Changes to an antibody Fv against a DPANN-group acylphosphatase

Target, acylphosphatase from the DPANN group (possibly one domain): MRRVKVIIYGDVQGKYFRAGIKEKALFLDLNGYVKNNDDGSVTAILEGDDADIEEMIEFCKEGVRGASVDDVEVIEQDFKEEFDDFEIRY

Starting Fv, numbered sequentially along each chain: VH: EVQLEESGGGLVTPGGSLRLSCAASGYILIFYSMSWVRQTPEKRLEWVAFIWHLDGKTSYPDTVKGRFTISRDDAKNTLYLQMSSLQSEDTAMYYCTRFQFVYLDYWGRGTTLTVSS VL: QAVVTQESALTTSPGETVTLTCRSSTGFRRKRRSANWVQEKPDHLFTGLIGATDNRQAGVPVRFSGSLIGGKAALTITGAQTEDEAIYFCALLKSSVQVFGGGTKLTVL

The predicted pose of the binder on its target:
């Protein structure tokens, strides 16, 4: 079990990007949340198995329809088992 | 009313190729993830292809990887399964299926593939 | 790789409550790594019953319910009817991967 903070830069604050991250996280058995940041970036907090987190990071780098991802920053954090679901936060 | 209708099944000799079609009606196909699932003569269900709606990425189990390709034609609202290098163990009834979020909600009536010498 | 296991056959009578169980080698959760239940009736008629472990799909009679019992998925039919005689498949859905059980043949006598 692992925890990461992912910060996604680019044209990424359309309504489909966070919804796509939520759907992918639930498919990958990941807990956490995703939110838009005031600076135009998107932050996701992910808890789960290492392989599932790596797959989510690759999904974030590729983006979805209507989003253009310039960069993805991954910050390791101590696993806390803080979450029991995955949600979009506003 | 959501409906899925498979077609294109038939009899093929080993090593042959065939393309299955799945016409979707009652919804816009590209907004939902979809898969192909087959039922063998032994009545086992096996997933054989998946396409993710948001990025179009595809995935396959090892048993068919490299031989099967899932694709879609947005203008025709149709899902495809291109199969090649067919073997007798590919004999099955093939169903297209739709995902609502993370679970299967609609199934077609199926189309039969028989691979026989 | 996950293995999904179901009873091969069960027999019940009209009006009785019957529970079908489903075990996964990696376990089930309510929403993620969830159980789906699918009914097969004659002439290859497949109908989704339960998604995300306990969500009854539209048009499915209220007598069908899904749950988790001790980490296993369960499909309960409260007040079984003769038309409920069918094969019931349990599926583990994780990411694009779908793993089906062998199916339970339910006989209603």
């Amino acid at each position: 079990m692992r925890r990461v903070k992912v910060i996604i830069y680019g044209d990424v604050q359309g309504k489909y990007f966070r919804a796509g991250i939520k759907e992918k996280a639930l498919f990958l058995d990941l807990n956490g949340y995703v939110k838009n940041n005031d600076d135009g970036s998107v932050t996701a907090i992910l808890e789960g198995d290492d392989a599932d987190i790596e797959e989510m990071i690759e999904f974030c780098k590729e983006g979805v329809r209507g989003a253009s991802v310039d960069d993805v920053e991954v910050i390791e954090q101590d696993f806390k088992e803080e979450f029991d679901d995955f949600e979009i936060r506003y | 009313e959501v409906q899925l209708e498979e077609s294109g099944g038939g009899l093929v000799t080993p090593g042959g190729s065939l393309r299955l079609s799945c016409a979707a009606s009652g919804y816009i196909l590209i907004f939902y993830s979809m898969s192909w699932v087959r039922q063998t003569p032994e009545k086992r269900l096996e997933w054989v292809a998946f396409i993710w709606h948001l990025d179009g990425k595809t995935s396959y189990p090892d048993t068919v990887k490299g031989r099967f390709t899932i694709s879609r034609d947005d203008a025709k609202n149709t899902l495809y399964l291109q199969m090649s290098s067919l073997q007798s163990e590919d004999t099955a009834m093939y169903y297209c299926t739709r995902f609502q979020f993370v679970y299967l909600d609609y199934w077609g009536r199926g189309t039969t593939l028989t691979v026989s010498s | 790789q996950a293995v999904v296991t179901q009873e091969s056959a069960l027999t019940t009578s009209p009006g009785e409550t019957v529970t079908l169980t489903c075990r996964s080698s990696t376990g089930f959760r309510r929403k993620r790594r969830s159980a789906n239940w699918v009914q097969e009736k004659p002439d290859h008629l497949f109908t989704g019953l339960i998604g995300a472990t306990d969500n009854r799909q539209a048009g499915v009679p209220v007598r069908f319910s899904g749950s988790l019992i001790g980490g296993k998925a369960a499909l309960t039919i409260t007040g079984a009817q003769t038309e409920d005689e069918a094969i019931y498949f349990c599926a583990l859905l994780k990411s694009s991967v779908q793993v089906f059980g062998g199916g339970t043949k339910l006989t209603v006598l």

The structures and binding effects described here, however plausible, are predictions rather than measurements.

Round 1. A quick modelling pass on heavy-chain F101M + light-chain K31N + S95K suggested better binding. In CDR-L3, Ser95 had offered only a backbone hydrogen bond to target Phe27. Lys95 packed against target Phe27 and Leu28 and formed a salt bridge with Asp52, suiting a greasy patch with an acidic edge. Heavy-chain Met101 traded target Leu26 for Lys22, while light-chain Asn31 gave up a salt bridge to target Asp85. All three changes were kept.

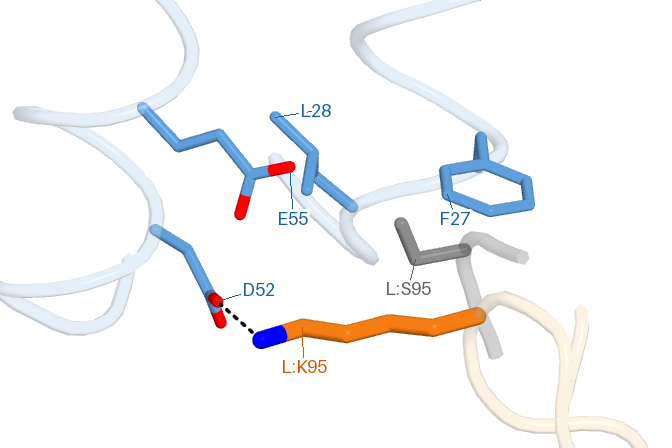
Light-chain S95K, with the old side chain gray, the new one orange, and target Phe27, Leu28, Asp52 and Glu55 blue. Throughout, dashed lines are the polar contacts of just the one model drawn; the text follows the consensus of the predictions, so the two can differ.

Round 2. In this model, heavy-chain F31D + W52F left the binder far better at binding. CDR-H1 Asp31 replaced packing against target Arg65 with a salt bridge. In CDR-H2, the smaller Phe52 still covered target Glu23, Lys24 and Phe27, though not Phe59, and nearby Asp55 paired with target Lys24. Better charge pairing may have contributed. Both changes were carried forward.

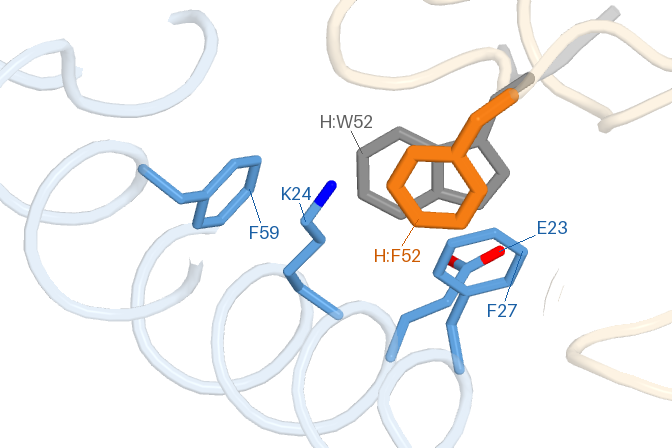
Heavy-chain W52F beside target Glu23, Lys24, Phe27 and Phe59.

Round 3. The heavy-chain F50V + V102M + light-chain K95M variant, modelled with the target, was seemingly a far weaker binder. Val50 hardly reached target Phe27, where Phe50 had packed, and Met102 kept only target Leu26. Met95 lost target Leu28 and the Asp52 salt bridge. The pose shifted, perhaps because the enclosure around Phe27 had loosened.

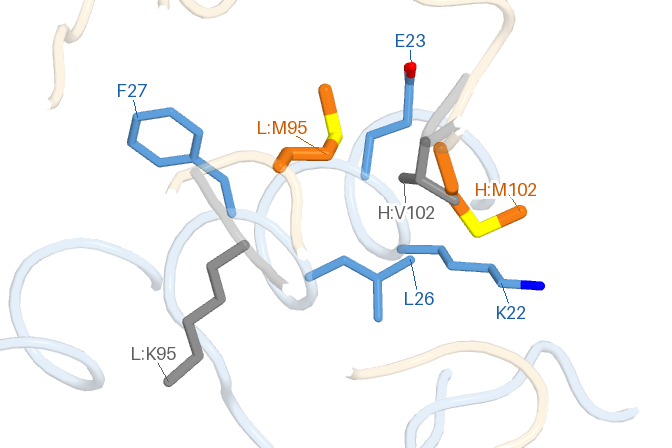
Light-chain K95M and heavy-chain V102M near target Leu26 and Phe27, with the old binder laid onto the new pose.

Round 4. It seemed that heavy-chain I30L + L54V + light-chain K95E left predicted affinity much lower. Glu95 put a negative charge beside target Asp52, so repulsion probably replaced attraction. Val54 reached target Val64 but lost Glu23, and Leu30 merely brushed target Arg65.

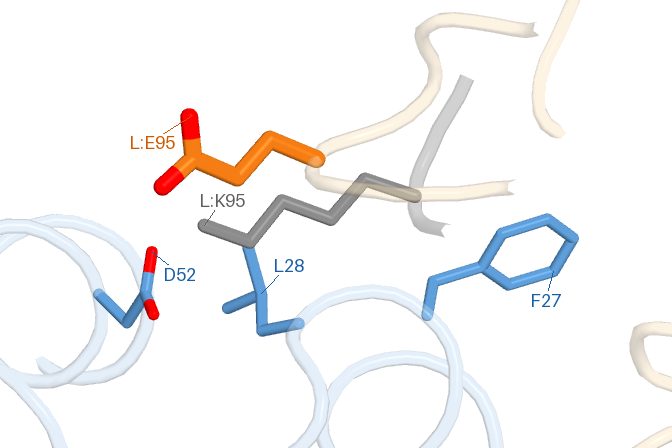
Light-chain K95E beside target Phe27, Leu28 and Asp52.

Round 5. The computed affinity of heavy-chain F52E + light-chain R33M came out far behind the running best. Glu52 gained a salt bridge to target Lys24 but stopped packing on Glu23. In CDR-L1, Met33 lost arginine's packing on target Leu26 and its salt bridges to Asp29 and Asp85. The pose moved, and the new charge pair apparently could not offset these losses.

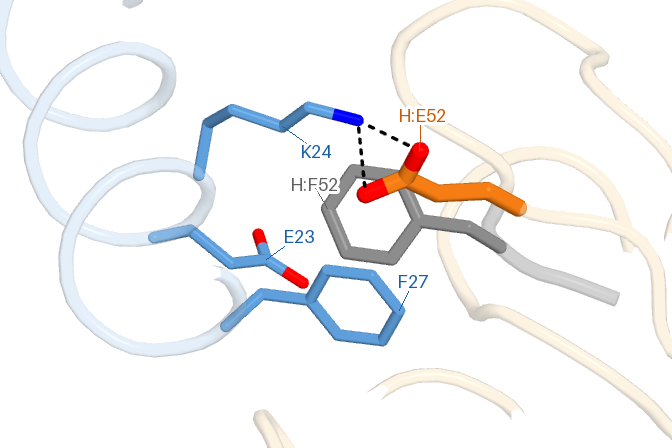
Heavy-chain F52E near target Glu23, Lys24 and Phe27.

Round 6. A quick pass on heavy-chain F50M + F52R + M101N predicted much poorer binding. Arg52 paired with target Glu55 but sat near the like-charged Lys24. Met50 still met target Phe27, whereas Asn101 only grazed Glu23, where methionine had packed. The pose shifted again, and neither charge seemed to suit position 52.

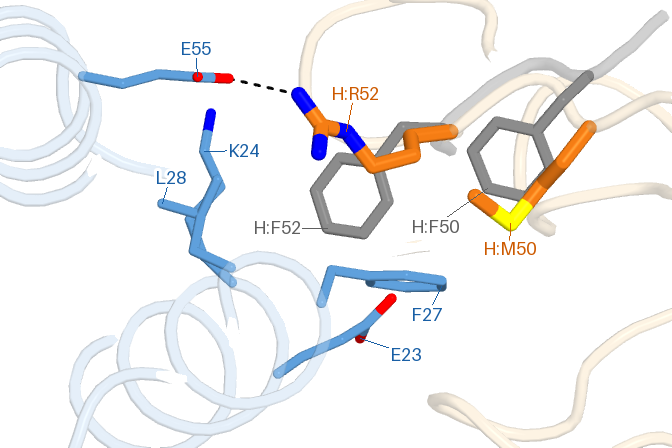
Heavy-chain F52R and F50M near target Lys24, Phe27 and Glu55.

Round 7. In this model, heavy-chain Y103D + light-chain S34H + S96Y appeared to improve binding. Ser96 had touched only target Phe27. Tyr96 packed on Phe27 and Leu28, made a backbone hydrogen bond with Phe27, and hydrogen-bonded to target Lys24 and Glu55. A ring tipped with a hydroxyl plausibly suited this mixed surface. His34 added a hydrogen bond to target Asp29, while position 103 stayed out of steady contact. All three joined the running best.

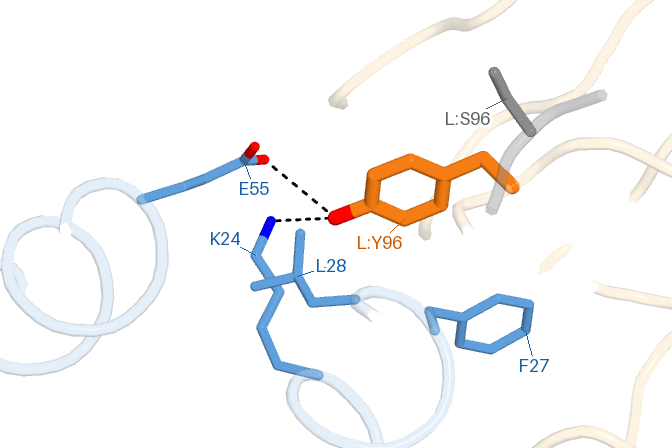
Light-chain S96Y among target Lys24, Phe27, Leu28 and Glu55.

Round 8. Modelled in complex, heavy-chain S33T + F52L + light-chain L93A was seemingly a weaker binder. Thr33 turned glancing contacts into a hydrogen bond with target Glu23 and packing on Phe27. Leu52 lost target Glu23 and Phe59, though neighbouring Leu54 picked up Glu23 and Lys24. Ala93 no longer reached target Phe27, one possible cost.

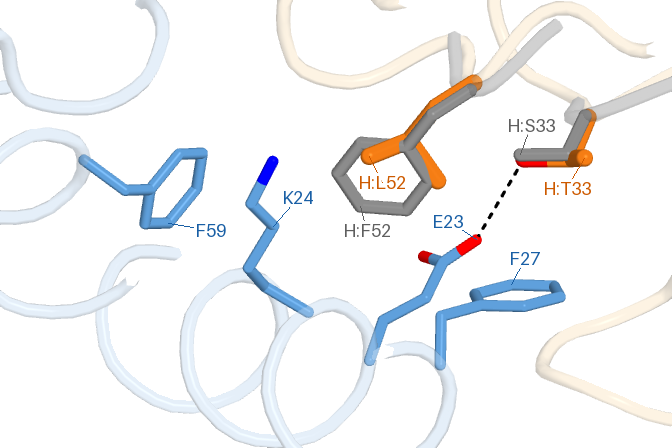
Heavy-chain F52L and S33T near target Glu23, Lys24, Phe27 and Phe59.

Round 9. Heavy-chain L54F + light-chain L93F + Y96I seemed to leave modelled affinity lower. Phe54 extended its packing to target Tyr16, Ala19 and Glu23, but Phe93 lost target Phe27. Ile96 retained only Phe27 packing, without tyrosine's hydrogen bonds. The light-chain losses may have outweighed the broader heavy-chain contact.

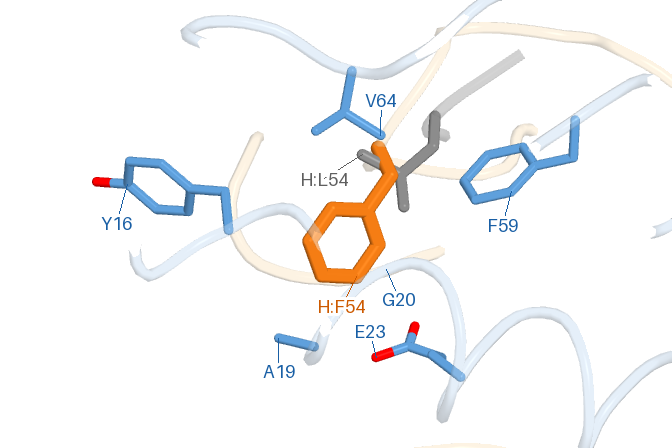
Heavy-chain L54F among target Tyr16, Ala19, Gly20, Glu23, Phe59 and Val64.

Round 10. Against the running best, heavy-chain S33N + D55N + light-chain Y96H came out behind in predicted affinity. Asn33 hydrogen-bonded to target Glu23, but neutral Asn55 forfeited the salt bridge to target Lys24. The shorter His96 packed only on target Phe27. Lys24 thus lost two polar partners, a likely cost.

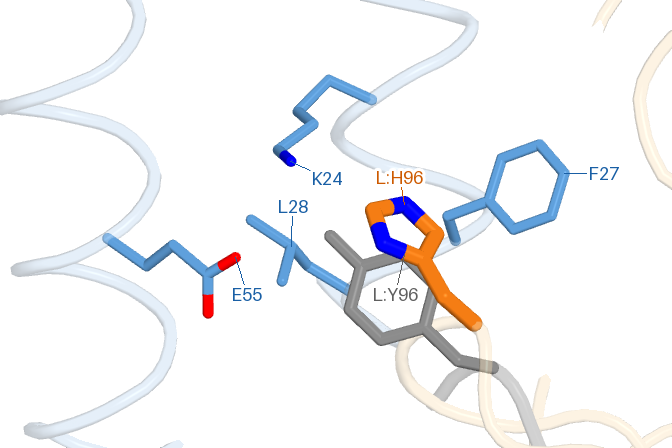
Light-chain Y96H near target Lys24, Phe27, Leu28 and Glu55.

Round 11. A quick modelling pass on light-chain N31K + Y96F pointed to weaker binding. Lys31 replaced faint contacts with a salt bridge to target Asp85. Phe96 still packed on target Phe27 and Leu28 but made no hydrogen bonds to Lys24 or Glu55, suggesting that the tyrosine hydroxyl mattered.

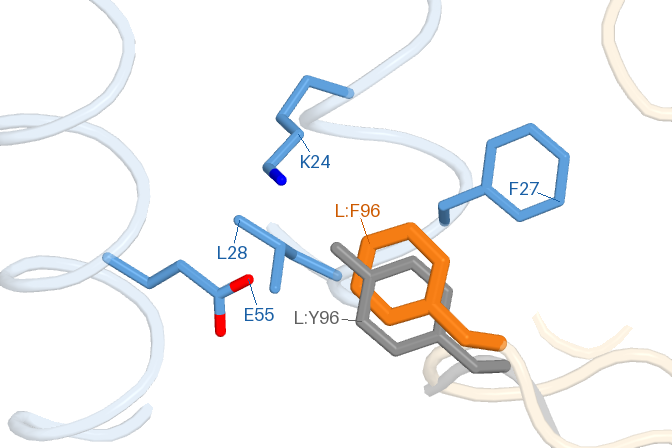
Light-chain Y96F beside target Lys24, Phe27, Leu28 and Glu55.

Round 12. In this model, heavy-chain F52L + light-chain Y96T left the binder worse at binding. Leu52 behaved as in round 8. The small Thr96 scarcely met target Phe27, and light-chain Leu93 also lost it. The space vacated by tyrosine was a plausible cause.

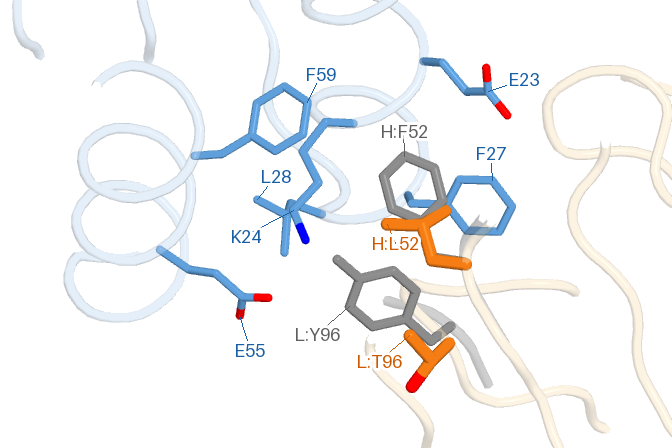
Heavy-chain F52L and light-chain Y96T near target Lys24, Phe27, Leu28 and Glu55.

Round 13. The light-chain R30K + L93V variant was, as modelled, about equal to the running best and was not kept. Lys30 lost arginine's contacts with target Met1 and Asn31, and Val93 only skimmed target Phe27. Those contacts appeared dispensable here.

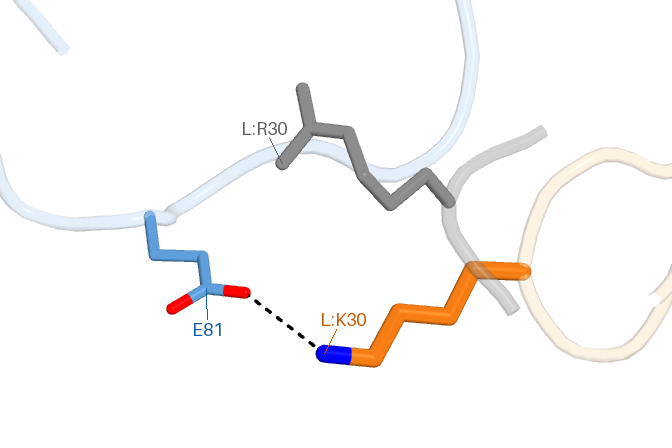
Light-chain R30K and target Glu81, with the old binder laid onto the new pose.

Round 14. It seemed that heavy-chain D55V + light-chain N31V left computed affinity far lower. Val55 kept the packing on target Phe59 but could not pair with Lys24, and Val31 made no steady contact. Heavy-chain Phe99 and the light-chain Tyr96 backbone also let go of target Phe27. As in round 10, losing the acid at 55 probably contributed.

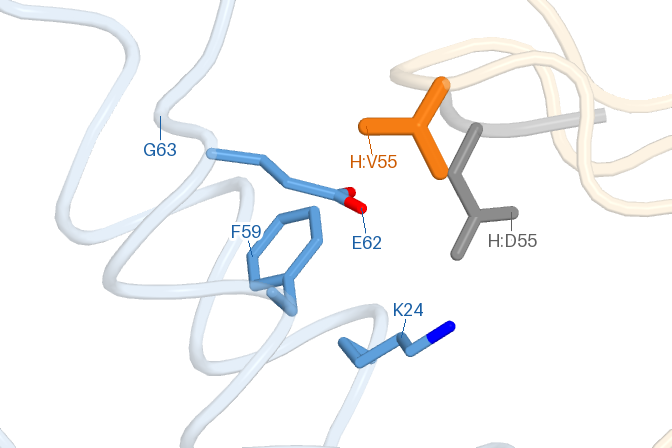
Heavy-chain D55V near target Lys24, Phe59, Glu62 and Gly63.

Round 15. The predicted affinity of heavy-chain S33T + F52M + light-chain Y96D fell behind the running best. Thr33 packed on target Phe27, and Met52 preserved phenylalanine's contacts apart from target Phe59. Asp96 lost all steady contact, perhaps being too short and ill matched to target Glu55.

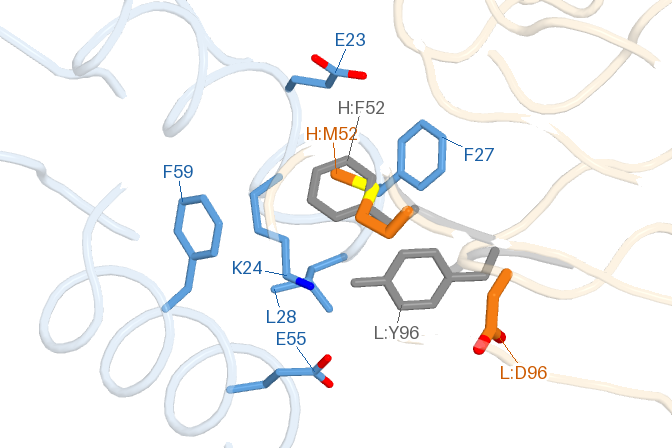
Heavy-chain F52M and light-chain Y96D near target Glu23, Lys24, Phe27 and Glu55.

Round 16. A quick pass on light-chain N31K + R33H predicted little difference in binding, and the running best stood. His33 lost arginine's packing and salt bridge with target Asp85, while Lys31 packed there instead, possibly compensating. That Lys31 was tolerated here pointed further to Y96F as the cost in round 11.

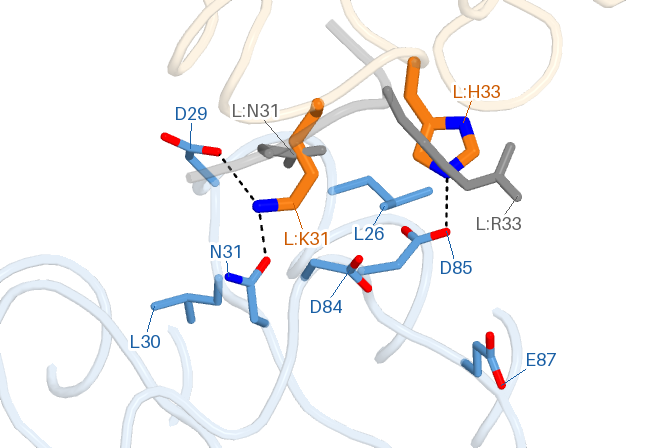
Light-chain N31K and R33H near target Asp29, Asn31, Asp84 and Asp85.

Round 17. In this model, heavy-chain F52L + light-chain V97A appeared to leave the binder better at binding, and both changes were kept. Leu52 again held target Lys24 and Phe27, with Leu54 taking up Glu23 and Lys24. Light-chain Asn31 gained a hydrogen bond to target Asn31. Position 97 had no steady contact before or after, so the contacts did not clearly explain the gain. The earlier Leu52 setbacks may have come from their accompanying changes.

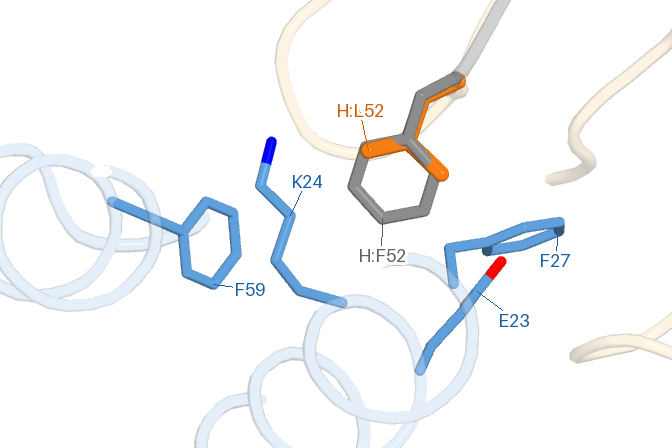
Heavy-chain F52L beside target Glu23, Lys24, Phe27 and Phe59.

The round 17 design was the overall best, predicted to bind far better than the start, with a confidently modelled interface.

Final sequence: VH: EVQLEESGGGLVTPGGSLRLSCAASGYILIDYSMSWVRQTPEKRLEWVAFILHLDGKTSYPDTVKGRFTISRDDAKNTLYLQMSSLQSEDTAMYYCTRFQMVDLDYWGRGTTLTVSS VL: QAVVTQESALTTSPGETVTLTCRSSTGFRRNRRHANWVQEKPDHLFTGLIGATDNRQAGVPVRFSGSLIGGKAALTITGAQTEDEAIYFCALLKKYAQVFGGGTKLTVL

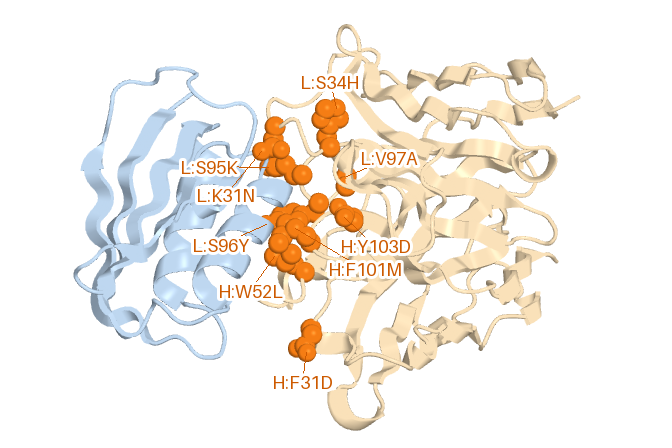
The final complex, with the target pale blue, the binder pale orange, and side chains that differ from the start as orange spheres.

The predictions favored a hydrophobic enclosure for the target helix bearing Leu26, Phe27 and Leu28. Heavy-chain Phe50, Phe99, Met101 and Val102 supplied much of it, together with an uncharged, hydrophobic residue at 52, either leucine or phenylalanine. Light-chain 96 favored tyrosine, whose ring packed there while its hydroxyl could reach target Lys24 and Glu55. Every variant that replaced it fared worse.

Around that core, the models favored matched charges: light-chain Lys95 for target Asp52, heavy-chain Asp55 for target Lys24, and heavy-chain Asp31 for target Arg65. Heavy-chain Ser33 and His53 hydrogen-bonded to target Glu23. An arginine-rich CDR-L1 faced target Asp29, Asp49 and Asp85, although some of its arginines appeared replaceable.

The predictions argued against a charge at heavy-chain 52, a neutral residue at heavy-chain 55, an acid or methionine at light-chain 95, and broadly thinning the packing around target Phe27. Because every round combined changes, each of these preferences remained an inference.